# Mutating a minibinder against an FCD domain-containing protein

The target is an FCD domain-containing protein: MVRAELEALVTGLATPRMTKASLEALAAAEEQFAELTEELLDRRRSEAERTRLTGDWVRANYRFHDVIYEAAAVPLVERIAKSARRTFLSRWSPGGPEIDDLYRQNVYQHRAIRDAIAASSVEGARALAHEHVLHSGRLLEVILEHRSAA

The starting binder is: MIDLDDLNFDDIDNDEDYAELRELMRENLYEVFSSPKYKPDGESTYDRLMYLLEAYIDSLKKVIKRKKDDDDDDDDVILELKKLIFF

The two are predicted to dock like this:
Amino acid sequence: MVRAELEALVTGLATPRMTKASLEALAAAEEQFAELTEELLDRRRSEAERTRLTGDWVRANYRFHDVIYEAAAVPLVERIAKSARRTFLSRWSPGGPEIDDLYRQNVYQHRAIRDAIAASSVEGARALAHEHVLHSGRLLEVILEHRSAA
Amino acid sequence: MIDLDDLNFDDIDNDEDYAELRELMRENLYEVFSSPKYKPDGESTYDRLMYLLEAYIDSLKKVIKRKKDDDDDDDDVILELKKLIFF
Repeated sequence: MVRAELEALVTGLATPRMTKASLEALAAAEEQFAELTEELLDRRRSEAERTRLTGDWVRANYRFHDVIYEAAAVPLVERIAKSARRTFLSRWSPGGPEIDDLYRQNVYQHRAIRDAIAASSVEGARALAHEHVLHSGRLLEVILEHRSAA
Repeated sequence: MIDLDDLNFDDIDNDEDYAELRELMRENLYEVFSSPKYKPDGESTYDRLMYLLEAYIDSLKKVIKRKKDDDDDDDDVILELKKLIFF
């Protein structure tokens, strides 16, 4: 999948270019994404509230990855990604409790990427970013399967 | 005319448009990878990124076109677009 290879390459480029400020921003973005993930999975909220939270969740995901894009210092990649984001608004029904572990795996993968970057592991960060993109695609497939039986 | 600062996927429709896209991306990436600060991997990284970015733009353009040409409720097209943009 081209998206996974592109993300892996960019994450590898970013790893040796991280500053102290970049690493702090990455950690903060990971923390915000983890918090929104737990809010999204909190079924004391109505289904409508949780659906609206998917928009915030997506934007928190973008903030995490945008730190990486900025550190990679290849502005063309960031420009193209932002142009793509403008073509579609992303909200969905987050699904039932049986897929909660898939959402939480996204959080664990952000943490693993952050940790690999902080450890200056270029090849580790590349591999984790690649796997993360494939997992996010699988999560979206499962969400669609629960919404549509056709 | 293709504008990399505000990319419109409808502007990429034929072989001449793709040739223009490649030249603009080559110039942009050459500037970046000519900097002493960003020259760790040389030509291999430059060539790979050129390939991946064109392939990504082509994938986006094709899915966006299908969304416009078909109906707006095709779940497979919406899923494919989400996979291309969501990280």

All structures and outcomes here are computer predictions, with nothing measured in a lab.

## K37→F/F87→L

Binder K37 grazes target R17, while binder F87 rests against target R3, H65 and Y69 and makes a backbone hydrogen bond to N61. What impact does K37→F/F87→L have on predicted binding strength?

Result: Predicted strength drops sharply, and the variant cannot be placed reliably. Leucine may be too small to replace the ring, but either mutation could be responsible.

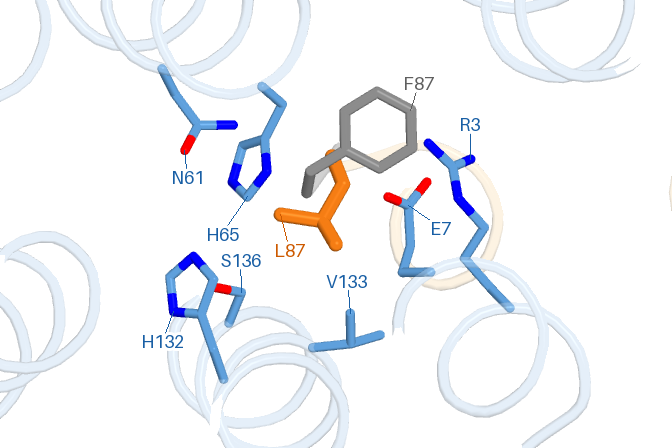
F87→L beside target R3, N61 and H65, with the old side chain gray, the new one orange and target residues blue. The close-ups each come from a single predicted structure, whose polar contacts are dashed; the text counts only contacts that most of the models share.

## R48→Y

The template, meaning the best design so far, is still the starting binder. Its R48, in helix 2, forms a salt bridge with target E5 and touches L9. What is R48→Y likely to do to binding?

Result: It is predicted to diminish binding greatly, leaving no dependable pose. Tyrosine has no positive charge, so losing the salt bridge is a plausible cause.

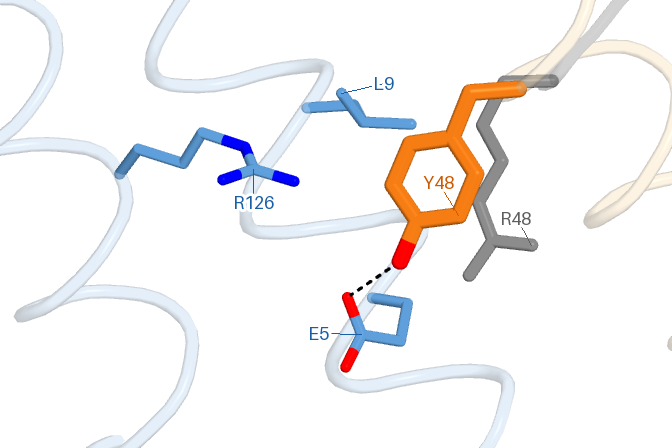
R48→Y with target E5, L9 and R126.

## L52→H/L81→V

Binder L52 lies against target E5, L6 and L9, and binder L81 meets target F88. Would L52→H/L81→V compromise the binder's hold?

Result: Yes, severely, according to the prediction, and the pose becomes uncertain. Polar histidine may suit the target's leucines poorly, and valine shortens the reach toward F88, but their effects are not separated.

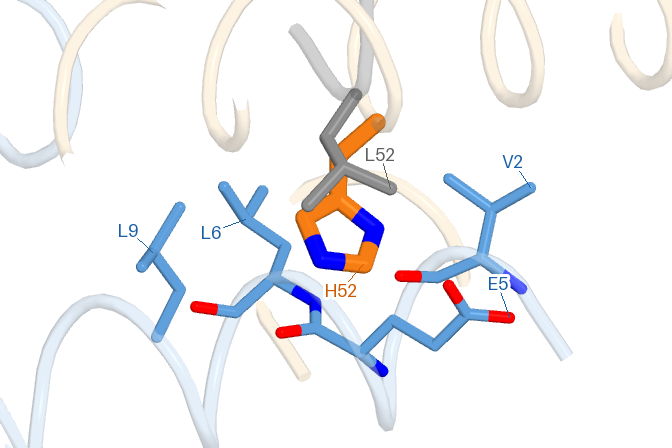
L52→H overlaid on the template's pose, near target E5, L6 and L9.

## I57→W/I85→M

Binder I57 touches target I80, and binder I85 touches target A84 and R85. What consequence does I57→W/I85→M have for binding?

Result: Modelled binding becomes far weaker, with no trustworthy placement. Bulky tryptophan might crowd helix 2 away from the target, though methionine could also contribute.

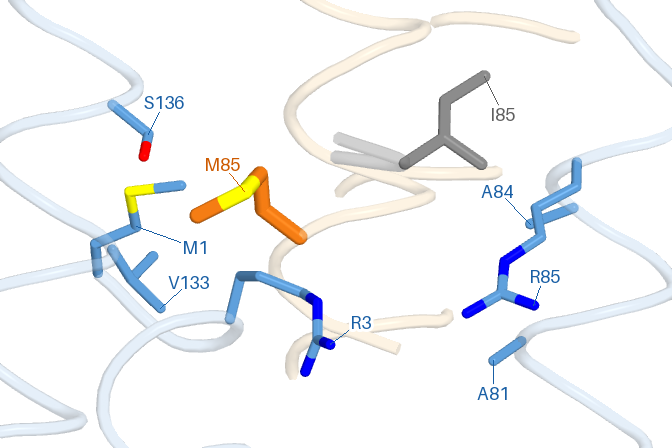
I85→M overlaid on the template's pose, near target A81, A84 and R85.

## L53→Q

Binder L53, in helix 2, nestles among target L6, L76, V77 and I80. How does L53→Q affect predicted binding strength?

Result: Predicted strength decreases steeply, and no clear pose emerges. Glutamine is close to leucine in size, so the likely problem is burying a polar amide among side chains that cannot hydrogen-bond to it.

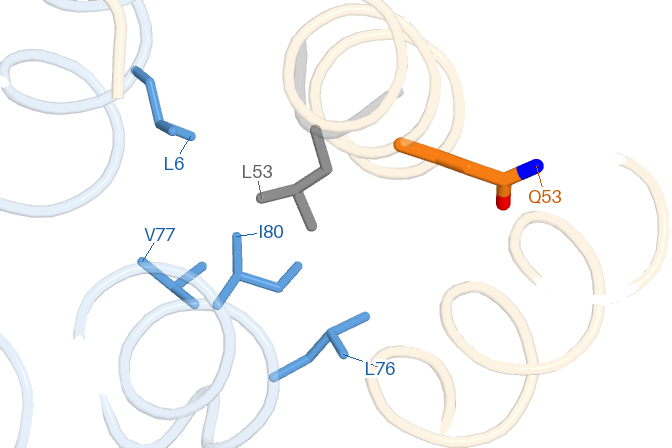
L53→Q overlaid on the template's pose, among target L6, L76, V77 and I80.

## Y56→Q

One helical turn along, binder Y56 contacts target R3, L6 and I80. What is Y56→Q likely to do to binding?

Result: Binding is expected to diminish greatly, and the variant's position is unresolved. Glutamine probably cannot replace the broad aromatic surface that covers target L6 and I80.

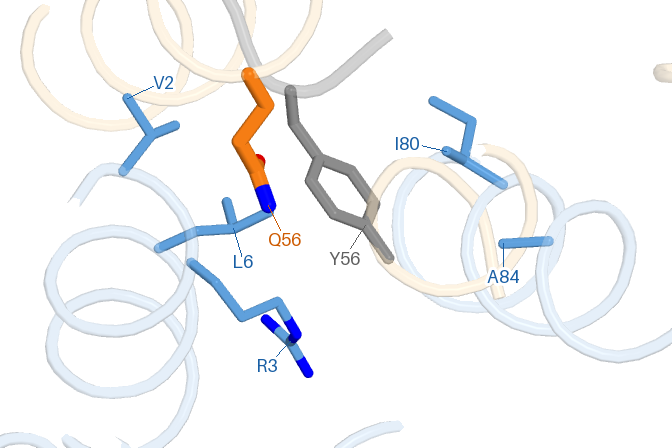
Y56→Q overlaid on the template's pose, near target R3, L6 and I80.

## L52→R/K67→V

Binder L52 sits beside target E5, L6 and L9, while binder K67, farther along helix 2, leans on target F88. Would L52→R/K67→V loosen the hold?

Result: Yes, the predicted hold is much looser, with no reliable pose. Arginine could in principle pair with target E5, yet both polar replacements of L52 fare badly. This suggests a hydrophobic requirement, although each comes with a second mutation.

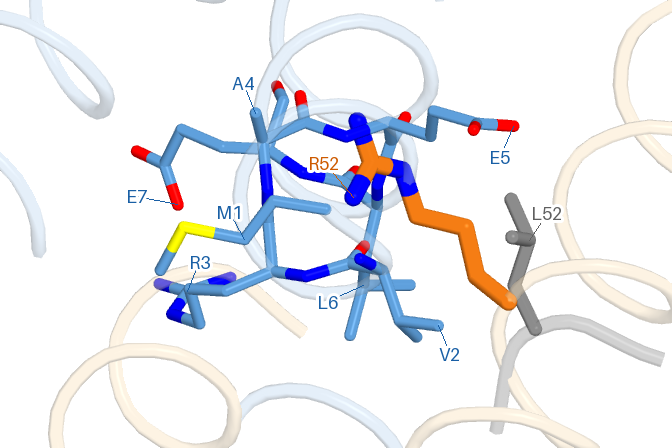
L52→R overlaid on the template's pose, near target V2, E5 and L6.

## I64→H/I78→Y

Binder I64, in helix 2, touches target T87, and binder I78, in helix 3, touches target F88. What follows for binding from I64→H/I78→Y?

Result: Computed binding becomes weaker. Neither new residue keeps a steady target contact, and binder F9 loses target A84 and T87. New hydrogen bonds from binder K37 and Y38 apparently do not repay the lost packing.

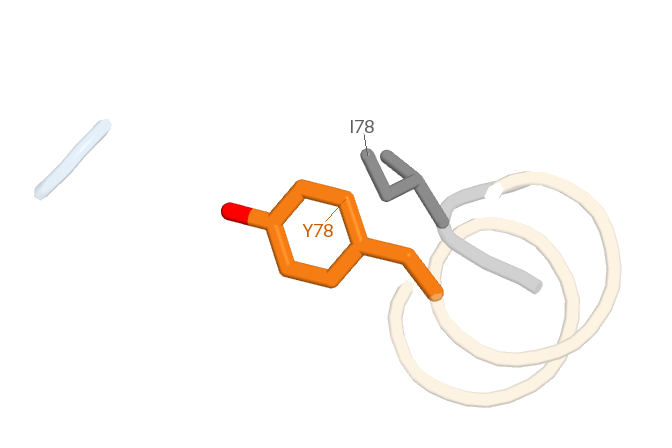
I78→Y, with the old binder overlaid on the new pose and no target residue close enough to draw.

## F86→M

Binder F86, in the terminal loop, contacts target W57, V58, N61, S136 and L140. What impact does F86→M have on predicted binding strength?

Result: Predicted strength increases, and this variant becomes the template. Methionine touches target V58 and W92. Elsewhere, binder Y38 gains a hydrogen bond to the backbone of target A73, and binder K82 gains one to target S90. A flexible, still hydrophobic side chain may let the binder settle more comfortably than the rigid ring does.

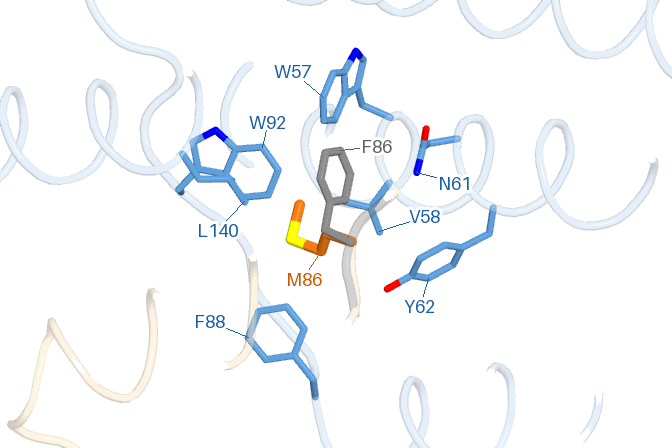
F86→M with target W57, V58, N61 and W92.

## V32→E

In the new template, V32 of helix 1 only brushes target A73, V74 and P75. What is V32→E likely to do to binding?

Result: The prediction is diminished binding. Glutamate lies against target V74 and P75 and hydrogen-bonds to the backbone of L76. Despite the added contact, drawing a charge out of water onto this nonpolar patch may cost more than it returns.

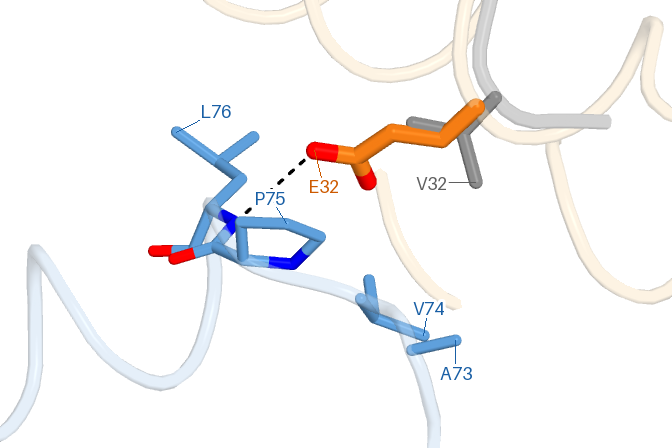
V32→E with target A73, V74, P75 and L76.

## K82→M

Binder K82, in helix 3, touches target F88 and L140 and hydrogen-bonds to S90. Would K82→M compromise the hold?

Result: Yes, the modelled hold weakens. Methionine reaches target F88, W92, L140 and L144, but the hydrogen bond disappears, and binder F9, L53 and D75 lose contacts. Lysine's charged tip may suit this site better than extra hydrophobic surface.

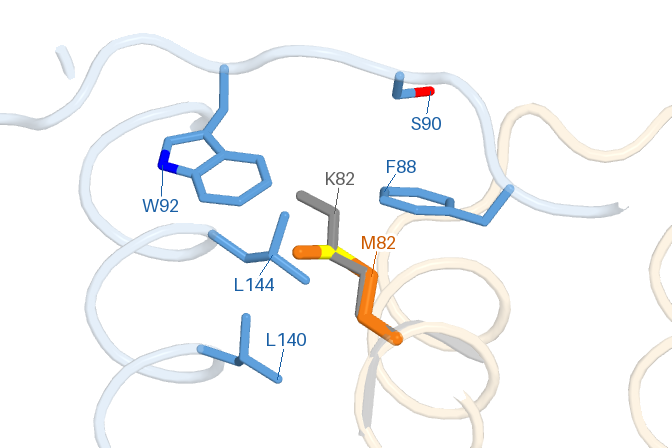
K82→M with target F88, S90, W92, L140 and L144.

## K37→I

Binder K37, in a loop, has only glancing contact with target R17 and A73. What consequence does K37→I have for binding?

Result: Predicted binding becomes far weaker, and the pose is uncertain. Such faint contacts do not explain so large a loss. It does warn against blaming F87→L alone for the outcome of K37→F/F87→L.

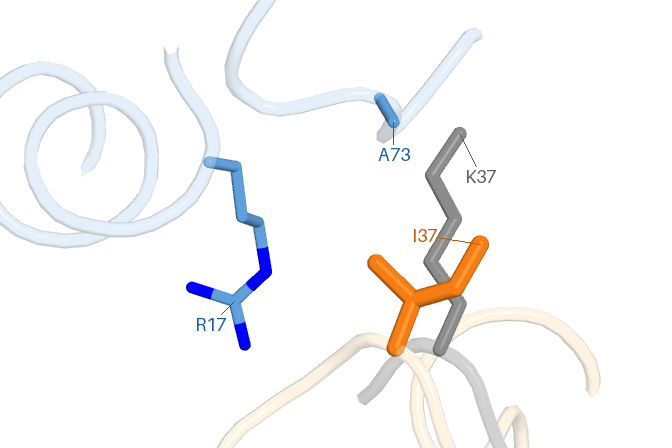
K37→I overlaid on the template's pose, near target R17 and A73.

## I12→L/I85→T

Binder I12, in a loop, has no steady target contact, while I85, in helix 3, meets target A84 and R85. How does I12→L/I85→T affect predicted binding strength?

Result: Predicted strength increases, and both mutations join F86→M in the template. Binder T85 makes a backbone hydrogen bond to target Y62 and touches A84 and F88, while binder L12 stays off the interface. Binder L7, M25 and L81 gain contacts as F9, L53 and L84 lose some. The smaller threonine may help the helix end seat itself, but neither mutation is tested alone.

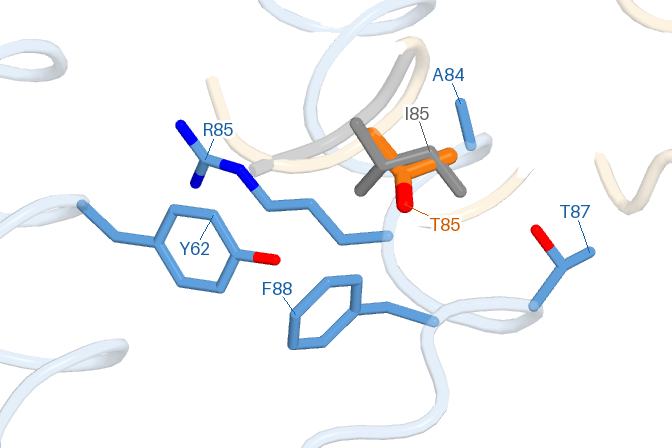
I85→T with target Y62, A84, R85 and F88.

## K83→T

In this template, K83 of helix 3 lies against target G137 and forms a salt bridge with E141. What is K83→T likely to do to binding?

Result: It is expected to diminish binding. Threonine touches only target M1, and the salt bridge between binder D6 and target R86 also disappears. Leaving target E141 without its positive partner is the likely cost.

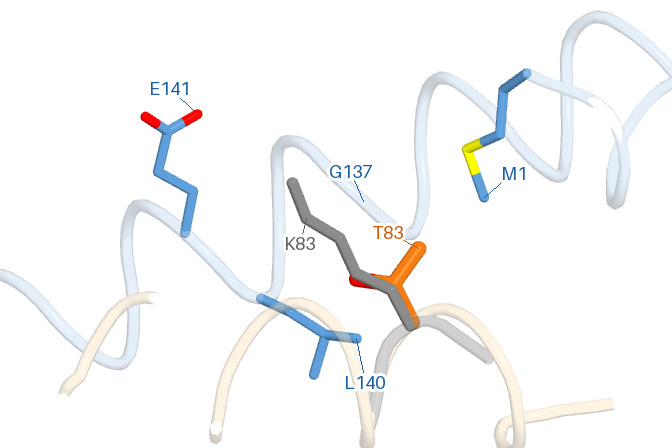
K83→T with target M1, G137 and E141.

## K83→F

The template keeps K83, next to target G137 and paired with E141. Would K83→F loosen the hold?

Result: Yes, the computed hold loosens. Phenylalanine contacts target M1, R3, V133 and G137, while binder I64 and L81 lose target T87. A small polar residue and a large aromatic one both fall short, which points to the missing charge.

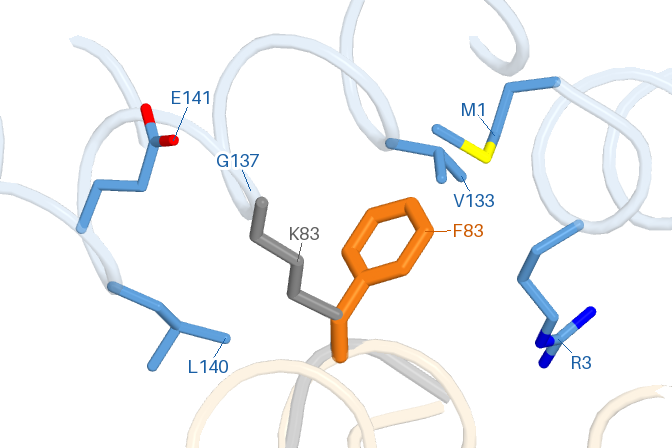
K83→F with target M1, R3, V133, G137 and E141.

## K82→M with L12 and T85 in place

Binder K82 now touches target F88 and L140 without the hydrogen bond to S90. What consequence does K82→M have in this setting?

Result: Predicted binding again becomes weaker. Methionine keeps those contacts and adds target W92, but binder D75 no longer packs against target L144, and binder M86 loses target W57. The S90 bond cannot account for both outcomes, so lysine may instead help position helix 3.

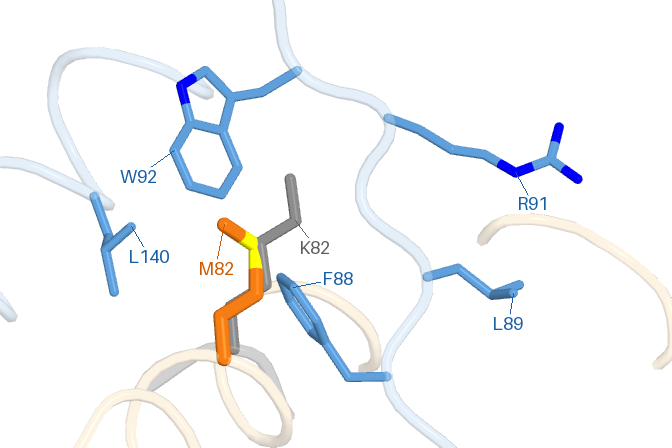
K82→M with target F88, W92 and L140.

## The design with I12→L/I85→T/F86→M

The best design carries these three mutations. Its interface is confidently modelled, and it is predicted to bind far better than the starting binder.

Its sequence is: MIDLDDLNFDDLDNDEDYAELRELMRENLYEVFSSPKYKPDGESTYDRLMYLLEAYIDSLKKVIKRKKDDDDDDDDVILELKKLTMF

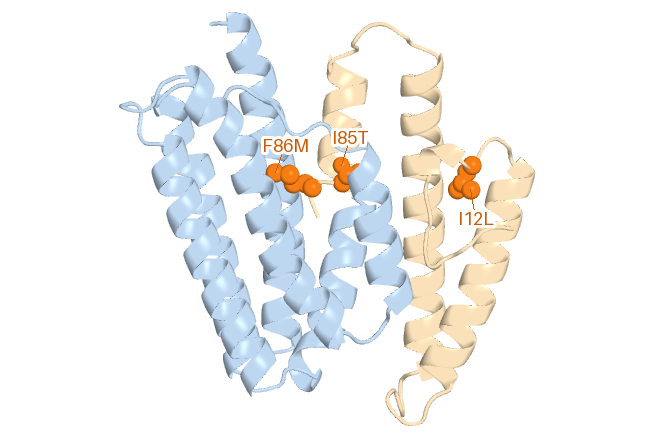
The final complex, with the target pale blue, the binder pale orange and the side chains from I12→L/I85→T/F86→M as orange spheres.

## What this target wants from a binder

The predictions favor a hydrophobic face on binder helix 2, covering target L6, L9, V77 and I80. Leucine at binder position 53 and the aromatic ring at 56 have the clearest support. The case for keeping L52, I57 and I64 nonpolar and moderate in size rests on paired mutations.

Around that face, they favor positive charges opposite the target's glutamates: binder R48 for target E5, and binder K83 for target E141. Lysine is also preferred at binder positions 37 and 82, for less obvious reasons.

At the binder's tail, they favor flexible methionine at 86, beside target W57, V58 and F88. Threonine at binder position 85, introduced together with L12, is also part of the best design.

The changes to avoid are polar groups in the hydrophobic face, a negative charge at binder position 32, and trading salt bridges for bulk. Touching more of the target does not by itself improve predicted binding, as V32→E, K82→M and K83→F all show.